Mutations in a nanobody designed against a bacterial DUF1971 protein

The starting design is a 124-residue nanobody that sits against a bacterial DUF1971 domain-containing protein, mainly through its CDR3 loop. All structures and binding effects described here are computed, not measured.

Target sequence: MKILPLNVTAYKQTPVFTENTIPAGMLHHHTTKKDSWGKICVQSGQLRYHILTDPSEEHVITPDNPGIIEPQTPHKVESMGSVEFFVEFYH

Starting design: DVQLVESGGGLVQPGGSLRLSCAASGFISSIDNMGWFRQAPGKEREFIGAIRLDTGYRYYAVSEKGRFTISRDNSKNTLYLQMNSLRPEDTAVYYCAATDLEYGTEYAQFYQYWGQGTLVTVSS

Modelled complex:
Amino acid sequence: MKILPLNVTAYKQTPVFTENTIPAGMLHHHTTKKDSWGKICVQSGQLRYHILTDPSEEHVITPDNPGIIEPQTPHKVESMGSVEFFVEFYH
Amino acid sequence: DVQLVESGGGLVQPGGSLRLSCAASGFISSIDNMGWFRQAPGKEREFIGAIRLDTGYRYYAVSEKGRFTISRDNSKNTLYLQMNSLRPEDTAVYYCAATDLEYGTEYAQFYQYWGQGTLVTVSS
């Protein structure tokens, strides 16, 4: 999993999602906009984050381990029980 | 700000078809997804389907598979809902909605902009 570039700044933040409100667009094959990075921020619980590249990657996202979404990179998430999280976008 | 205006509602017989329109104006470049919802009398607002504006990807509630189709005109300022094989239980106020959320969602609470609705009545 990549890290955020030092030269990007946050510009947008989603509402907080729970295991019961994860948008359908996050549960399936989804891509971010061109030139937009995402940071998956778990406030409580755990989230499984899949990077759907070749080779694929799988990460467990926790409050101490944010997920990084590269621009135009196919990905999806799934809950691992109760969770609260949001995504912050950078450009 | 974004303004949404639905039109095309009316009375239609069971088995009939109807095409709803949603005209969008204002700062529509800030909007990432648009969707259709409906609310029957005494019921909660129900998701029909949505479209991601930058890709054209459309997704629908499982219950609406095959009867309803979302489309846009070439101007991309107007969203449509084509409804076929209509039944009396499709009687509802139909709402167009928009969100700046990048993720397509069935959850109404994540849509910031709403039209006033257009009434569809399916009755013989």

Numbering is sequential along each chain rather than by an antibody scheme, and residues belong to the binder unless marked as the target's. In CDR3, L101, Y103 and F110 cover a largely nonpolar patch that includes target P15, F17, P23, M26 and F89, while the G104 backbone meets a target helix. D32 in CDR1 pairs with target K12 and K33, and R52 in CDR2 reaches a target loop. Each step mutates the working design, the best so far, and carries forward only if predicted binding improves.

Step 1 makes R52Y and E106L. R52 hydrogen-bonds to target H30 and the target T31 backbone, and E106 to the target A24 backbone. The variant's predicted affinity decreases. Y52 only rests against target H30 and L106 has no stable contact, so the lost hydrogen bonds may outweigh a new salt bridge from E102 to target K12.

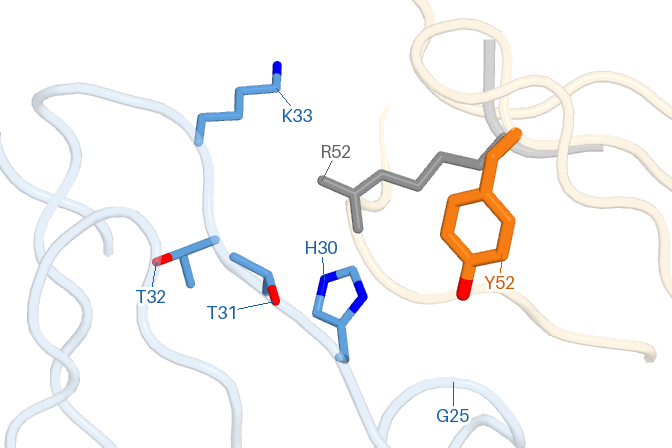
R52Y, with the old side chain gray and the new orange, near target H30, T31 and K33 in blue. Dashes in these pictures mark polar contacts in a single prediction; the text counts only contacts that most of the models share.

Step 2 makes Y107F, where tyrosine lies against target T21 and hydrogen-bonds to the target N20 backbone. With this mutation, binding is predicted to improve, and it is kept. F107 retains only the packing, suggesting that the hydroxyl is dispensable in this setting.

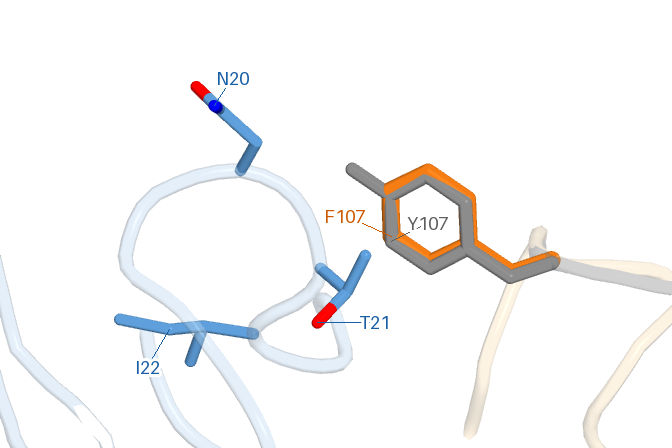
Y107F beside target N20, T21 and I22.

Step 3 combines N33S, Y103F and G104L. N33 has no lasting contact, Y103 sits in the nonpolar patch, and G104 forms backbone hydrogen bonds with target A24 and G25. Modelled target engagement improves, and all three carry forward. Their contacts are unchanged, but E102 gains a hydrogen bond to target Y11 and a salt bridge to target K33. Phenylalanine may suit the greasy surroundings and leucine may stiffen the loop, though neither effect is isolated.

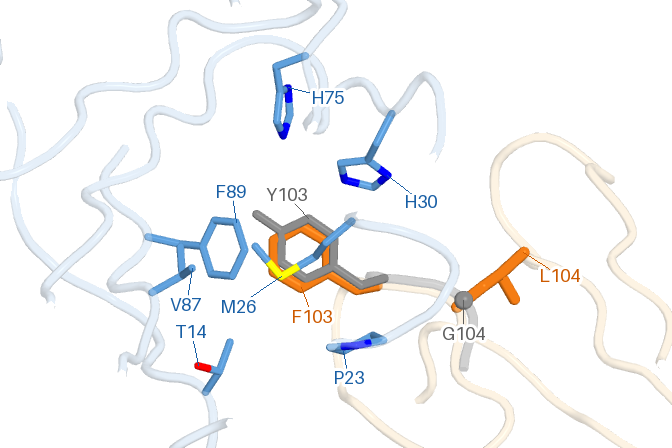
Y103F and G104L with target P23, M26, H30 and F89.

Step 4 makes L101H and F107Y. L101 touches target T14 and F17, and F107 target T21. The prediction is a gain in affinity, and both join the working design. H101 only grazes target P15, and Y107 stays on target T21. Elsewhere, D54 pairs with target K33 and Y57 meets target H29, while R52 and F103 lose contacts with target H30. The benefit may come from this wider resettling.

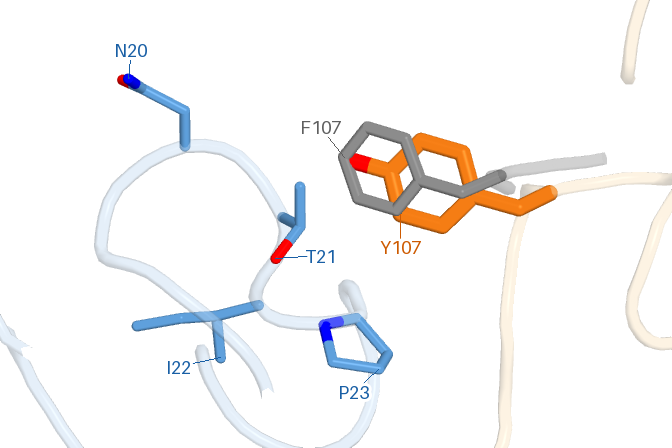
F107Y beside target N20, T21 and P23.

Step 5 makes Y107F again, at the ring resting on target T21. The variant's predicted affinity falls sharply. That packing persists, but the bridge from D54 to target K33 disappears. Given step 2, the hydroxyl's value apparently depends on the surrounding sequence, in a way local contacts do not explain.

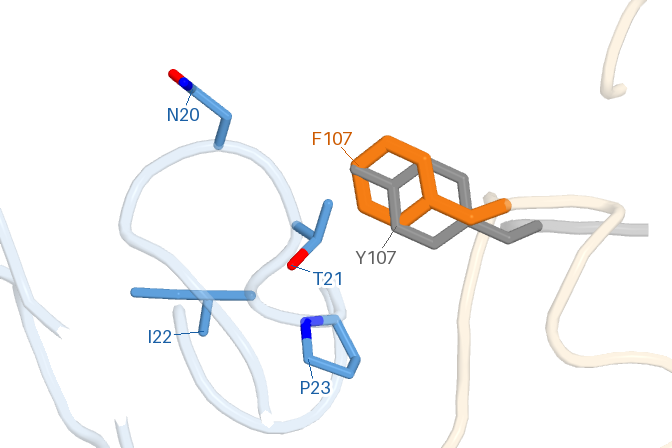
Y107F beside target N20, T21 and P23.

Step 6 combines Y57T, D100Q and L104V. Y57 touches target H29, while the D100 and L104 backbones bond to target K12 and G25, respectively. If these mutations are introduced, binding is expected to weaken greatly. No reliable pose emerges, leaving the cause open.

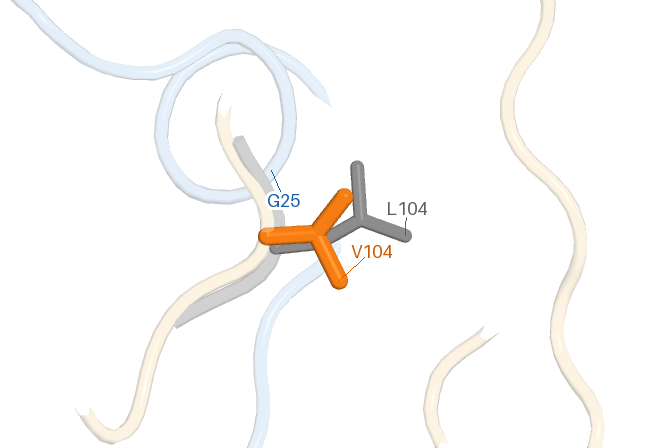
L104V near target G25.

Step 7 makes Y57F and F103V. Y57 lies on target H29, and F103 among target T14, P15, F17, P23 and M26. Computed engagement is much reduced. F57 disengages, and V103 trades target T14, P15 and F17 for target G25 and H30. Valine may be too small to span the patch, though either mutation could be responsible.

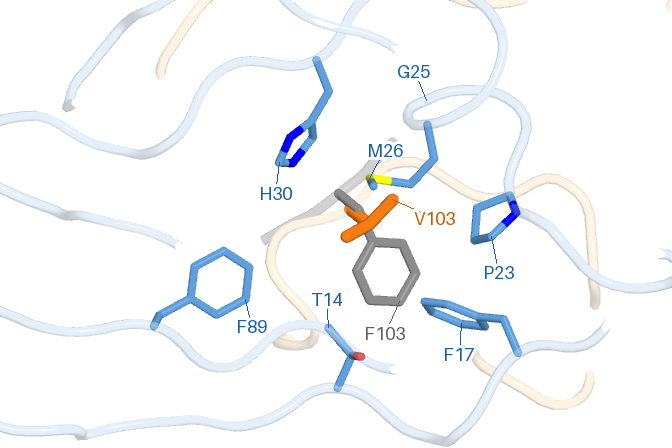
F103V among target F17, P23, M26 and H30.

Step 8 makes D32Q and Y57T, at residues that respectively pair with target K33 and touch target H29. A large loss in affinity is predicted. Q32 still touches the lysine, but both aspartate bridges to it vanish, and T57 finds no stable partner. Poorer charge pairing probably contributes.

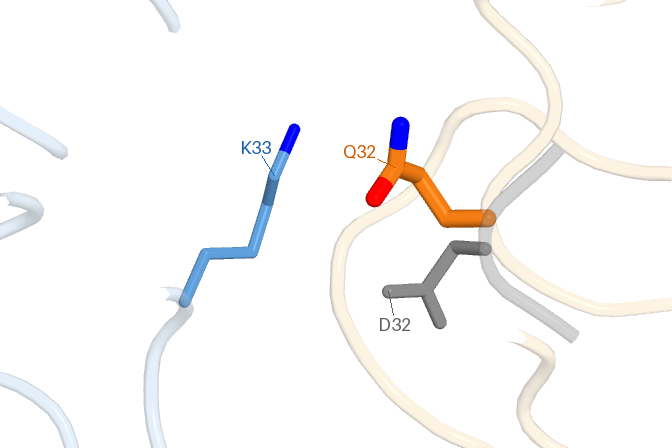
D32Q beside target K33.

Step 9 makes Y57W and Y107F, changing the rings on target H29 and T21. The variant's modelled affinity is far lower. W57 shifts to target G25 and H28, F107 keeps its contact, and D54 parts from target K33. Step 5 suggests that Y107F could suffice for this loss.

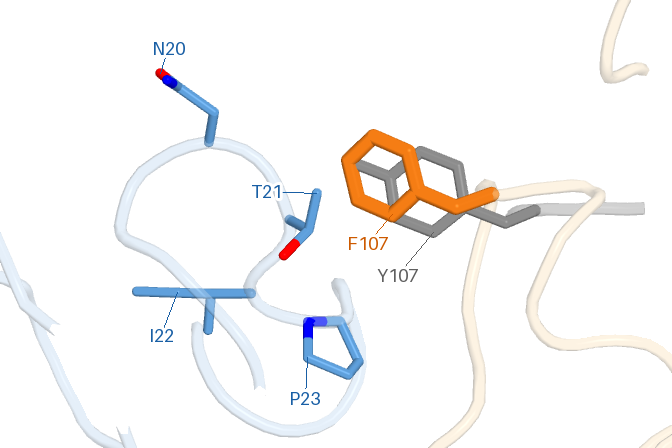
Y107F with target N20 through P23.

Step 10 combines D54S, L104N and E106L. The original residues bond to target K33, G25 and A24, respectively. With these mutations, binding is predicted to weaken severely. The pose is uncertain, but removing two carboxylates plausibly costs polar anchors.

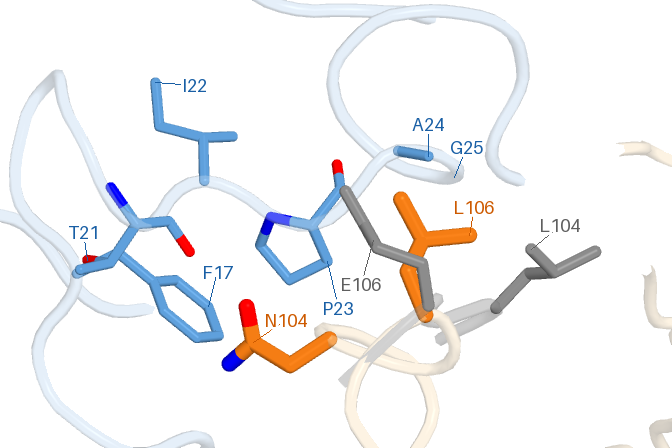
E106L and L104N laid onto the earlier design's pose, near target P23, A24 and G25.

Step 11 makes Y57S and L104I, at residues contacting target H29 and G25. Predicted engagement drops steeply. S57 loses its contact, I104 bonds through its backbone to target A24 and G25, and F103 leaves target P15. Lost ring packing may outweigh the added backbone bond.

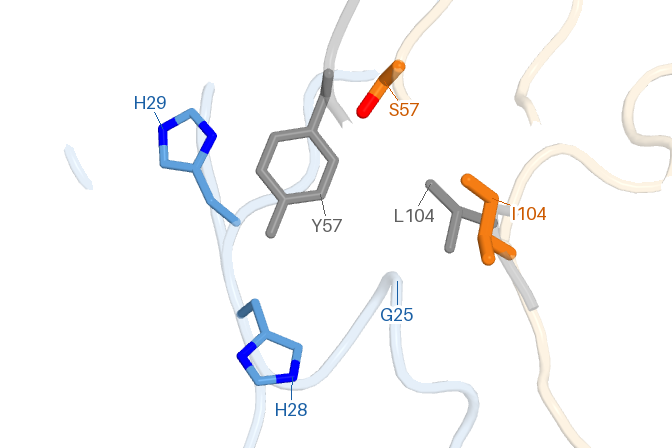
L104I and Y57S with target G25, H28 and H29.

Step 12 combines E102R, L104G and Y107F. E102 bonds to target Y11, K12 and H30, L104 to target G25, and Y107 touches target T21. The expected result is a large loss in affinity. No dependable pose is found. Arginine near target K12 and K33 could be repelled, although Y107F is already costly alone.

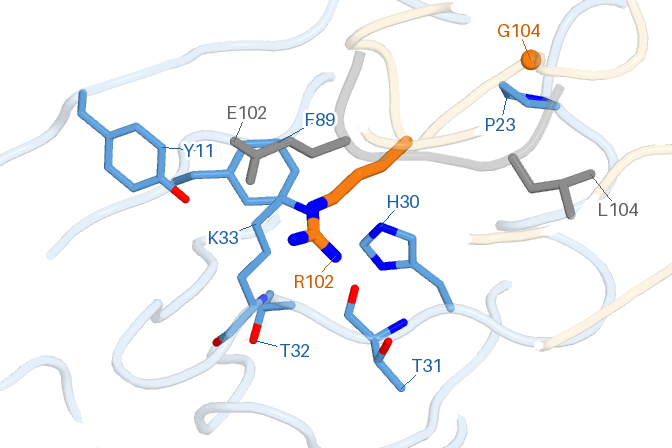
E102R and L104G laid onto the earlier design's pose, near target Y11, H30 and K33.

Step 13 makes L104Q alone, where leucine's backbone bonds to target G25. The variant's computed affinity decreases greatly. Q104 touches target G25 and H30 and hydrogen-bonds to target H29 and H30, but the original backbone bond and the D54 bridge to target K33 are lost. The new polar contacts may pull the loop out of register.

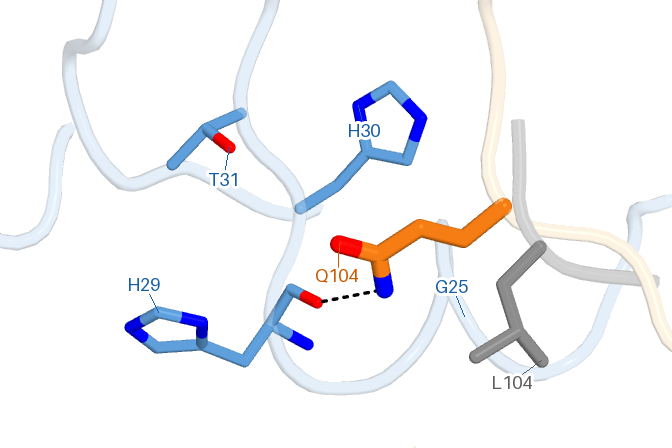
L104Q with target G25, H29 and H30.

Step 14 combines D32N, Y59F and F110W. D32 pairs with target K33, Y59 lies on target A24 and H28, and F110 on target P15 and F17. If all three are introduced, predicted binding is far weaker. The model cannot place the binder with confidence, so lost charge and excess bulk are only possible causes.

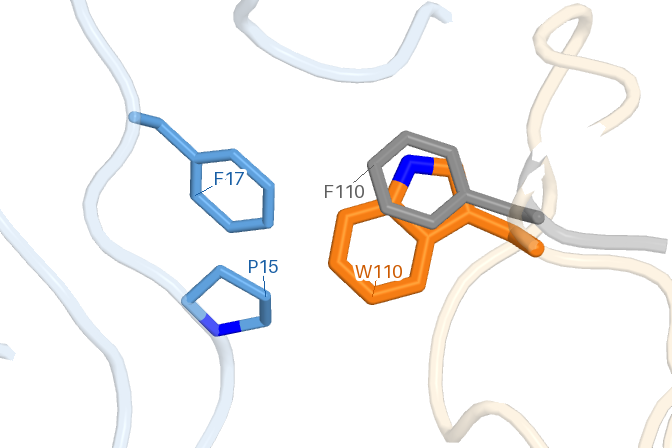
F110W beside target P15 and F17.

Step 15 makes E102Y and T105L. E102 holds its polar network around target Y11 and K12, whereas T105 merely brushes target P23. Modelled engagement is strongly reduced. No trustworthy pose results, though tyrosine could not preserve the salt bridge to target K12.

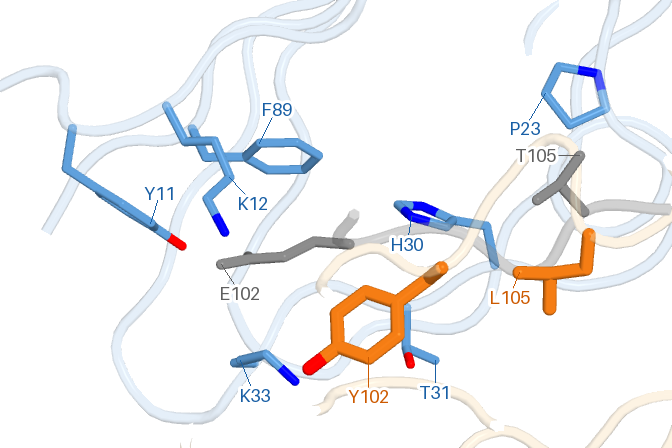
E102Y and T105L laid onto the earlier design's pose, near target Y11, K12, P23 and K33.

Step 16 makes L104H and E106G, at residues bonded to the backbones of target G25 and A24. The prediction is a large loss in affinity. The pose is unresolved, but glycine may loosen the loop's hold on the helix, and histidine may fit poorly beside it.

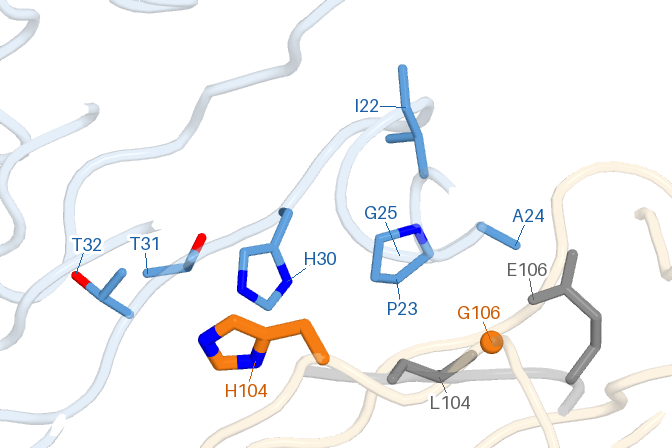
L104H and E106G near target A24, G25 and H30.

The best design overall is that of step 4, which is predicted to bind far better than the start. It carries N33S, L101H, Y103F and G104L, with Y107 restored.

Final design: DVQLVESGGGLVQPGGSLRLSCAASGFISSIDSMGWFRQAPGKEREFIGAIRLDTGYRYYAVSEKGRFTISRDNSKNTLYLQMNSLRPEDTAVYYCAATDHEFLTEYAQFYQYWGQGTLVTVSS

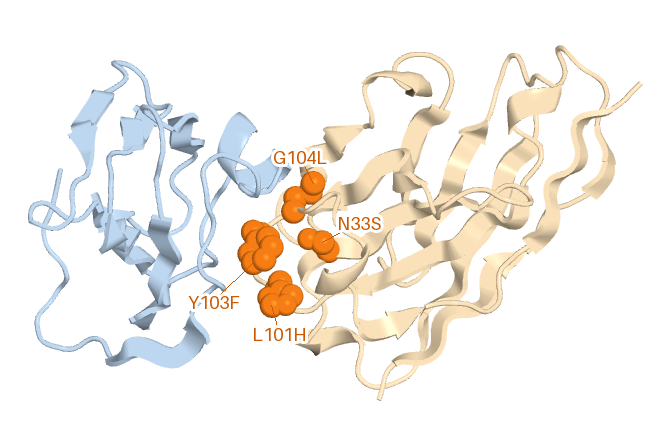
The final complex, with the target pale blue, the binder pale orange and side chains differing from the start as orange spheres.

Against this target, the predictions favor aromatic packing flanked by acidic residues. F103 and F110 cover the nonpolar patch around target P15 and F17, E102 pairs with target K12, and D32 and D54 with target K33. E106 and the L104 backbone hold the helix at target A24 and G25, while Y57 and Y59 rest on target H29 and H28. In the final setting, single mutations support tyrosine over phenylalanine at 107 and leucine over glutamine at 104. Combined mutations, which cannot assign individual blame, argue against removing the acidic side chains, shrinking F103 or replacing Y57.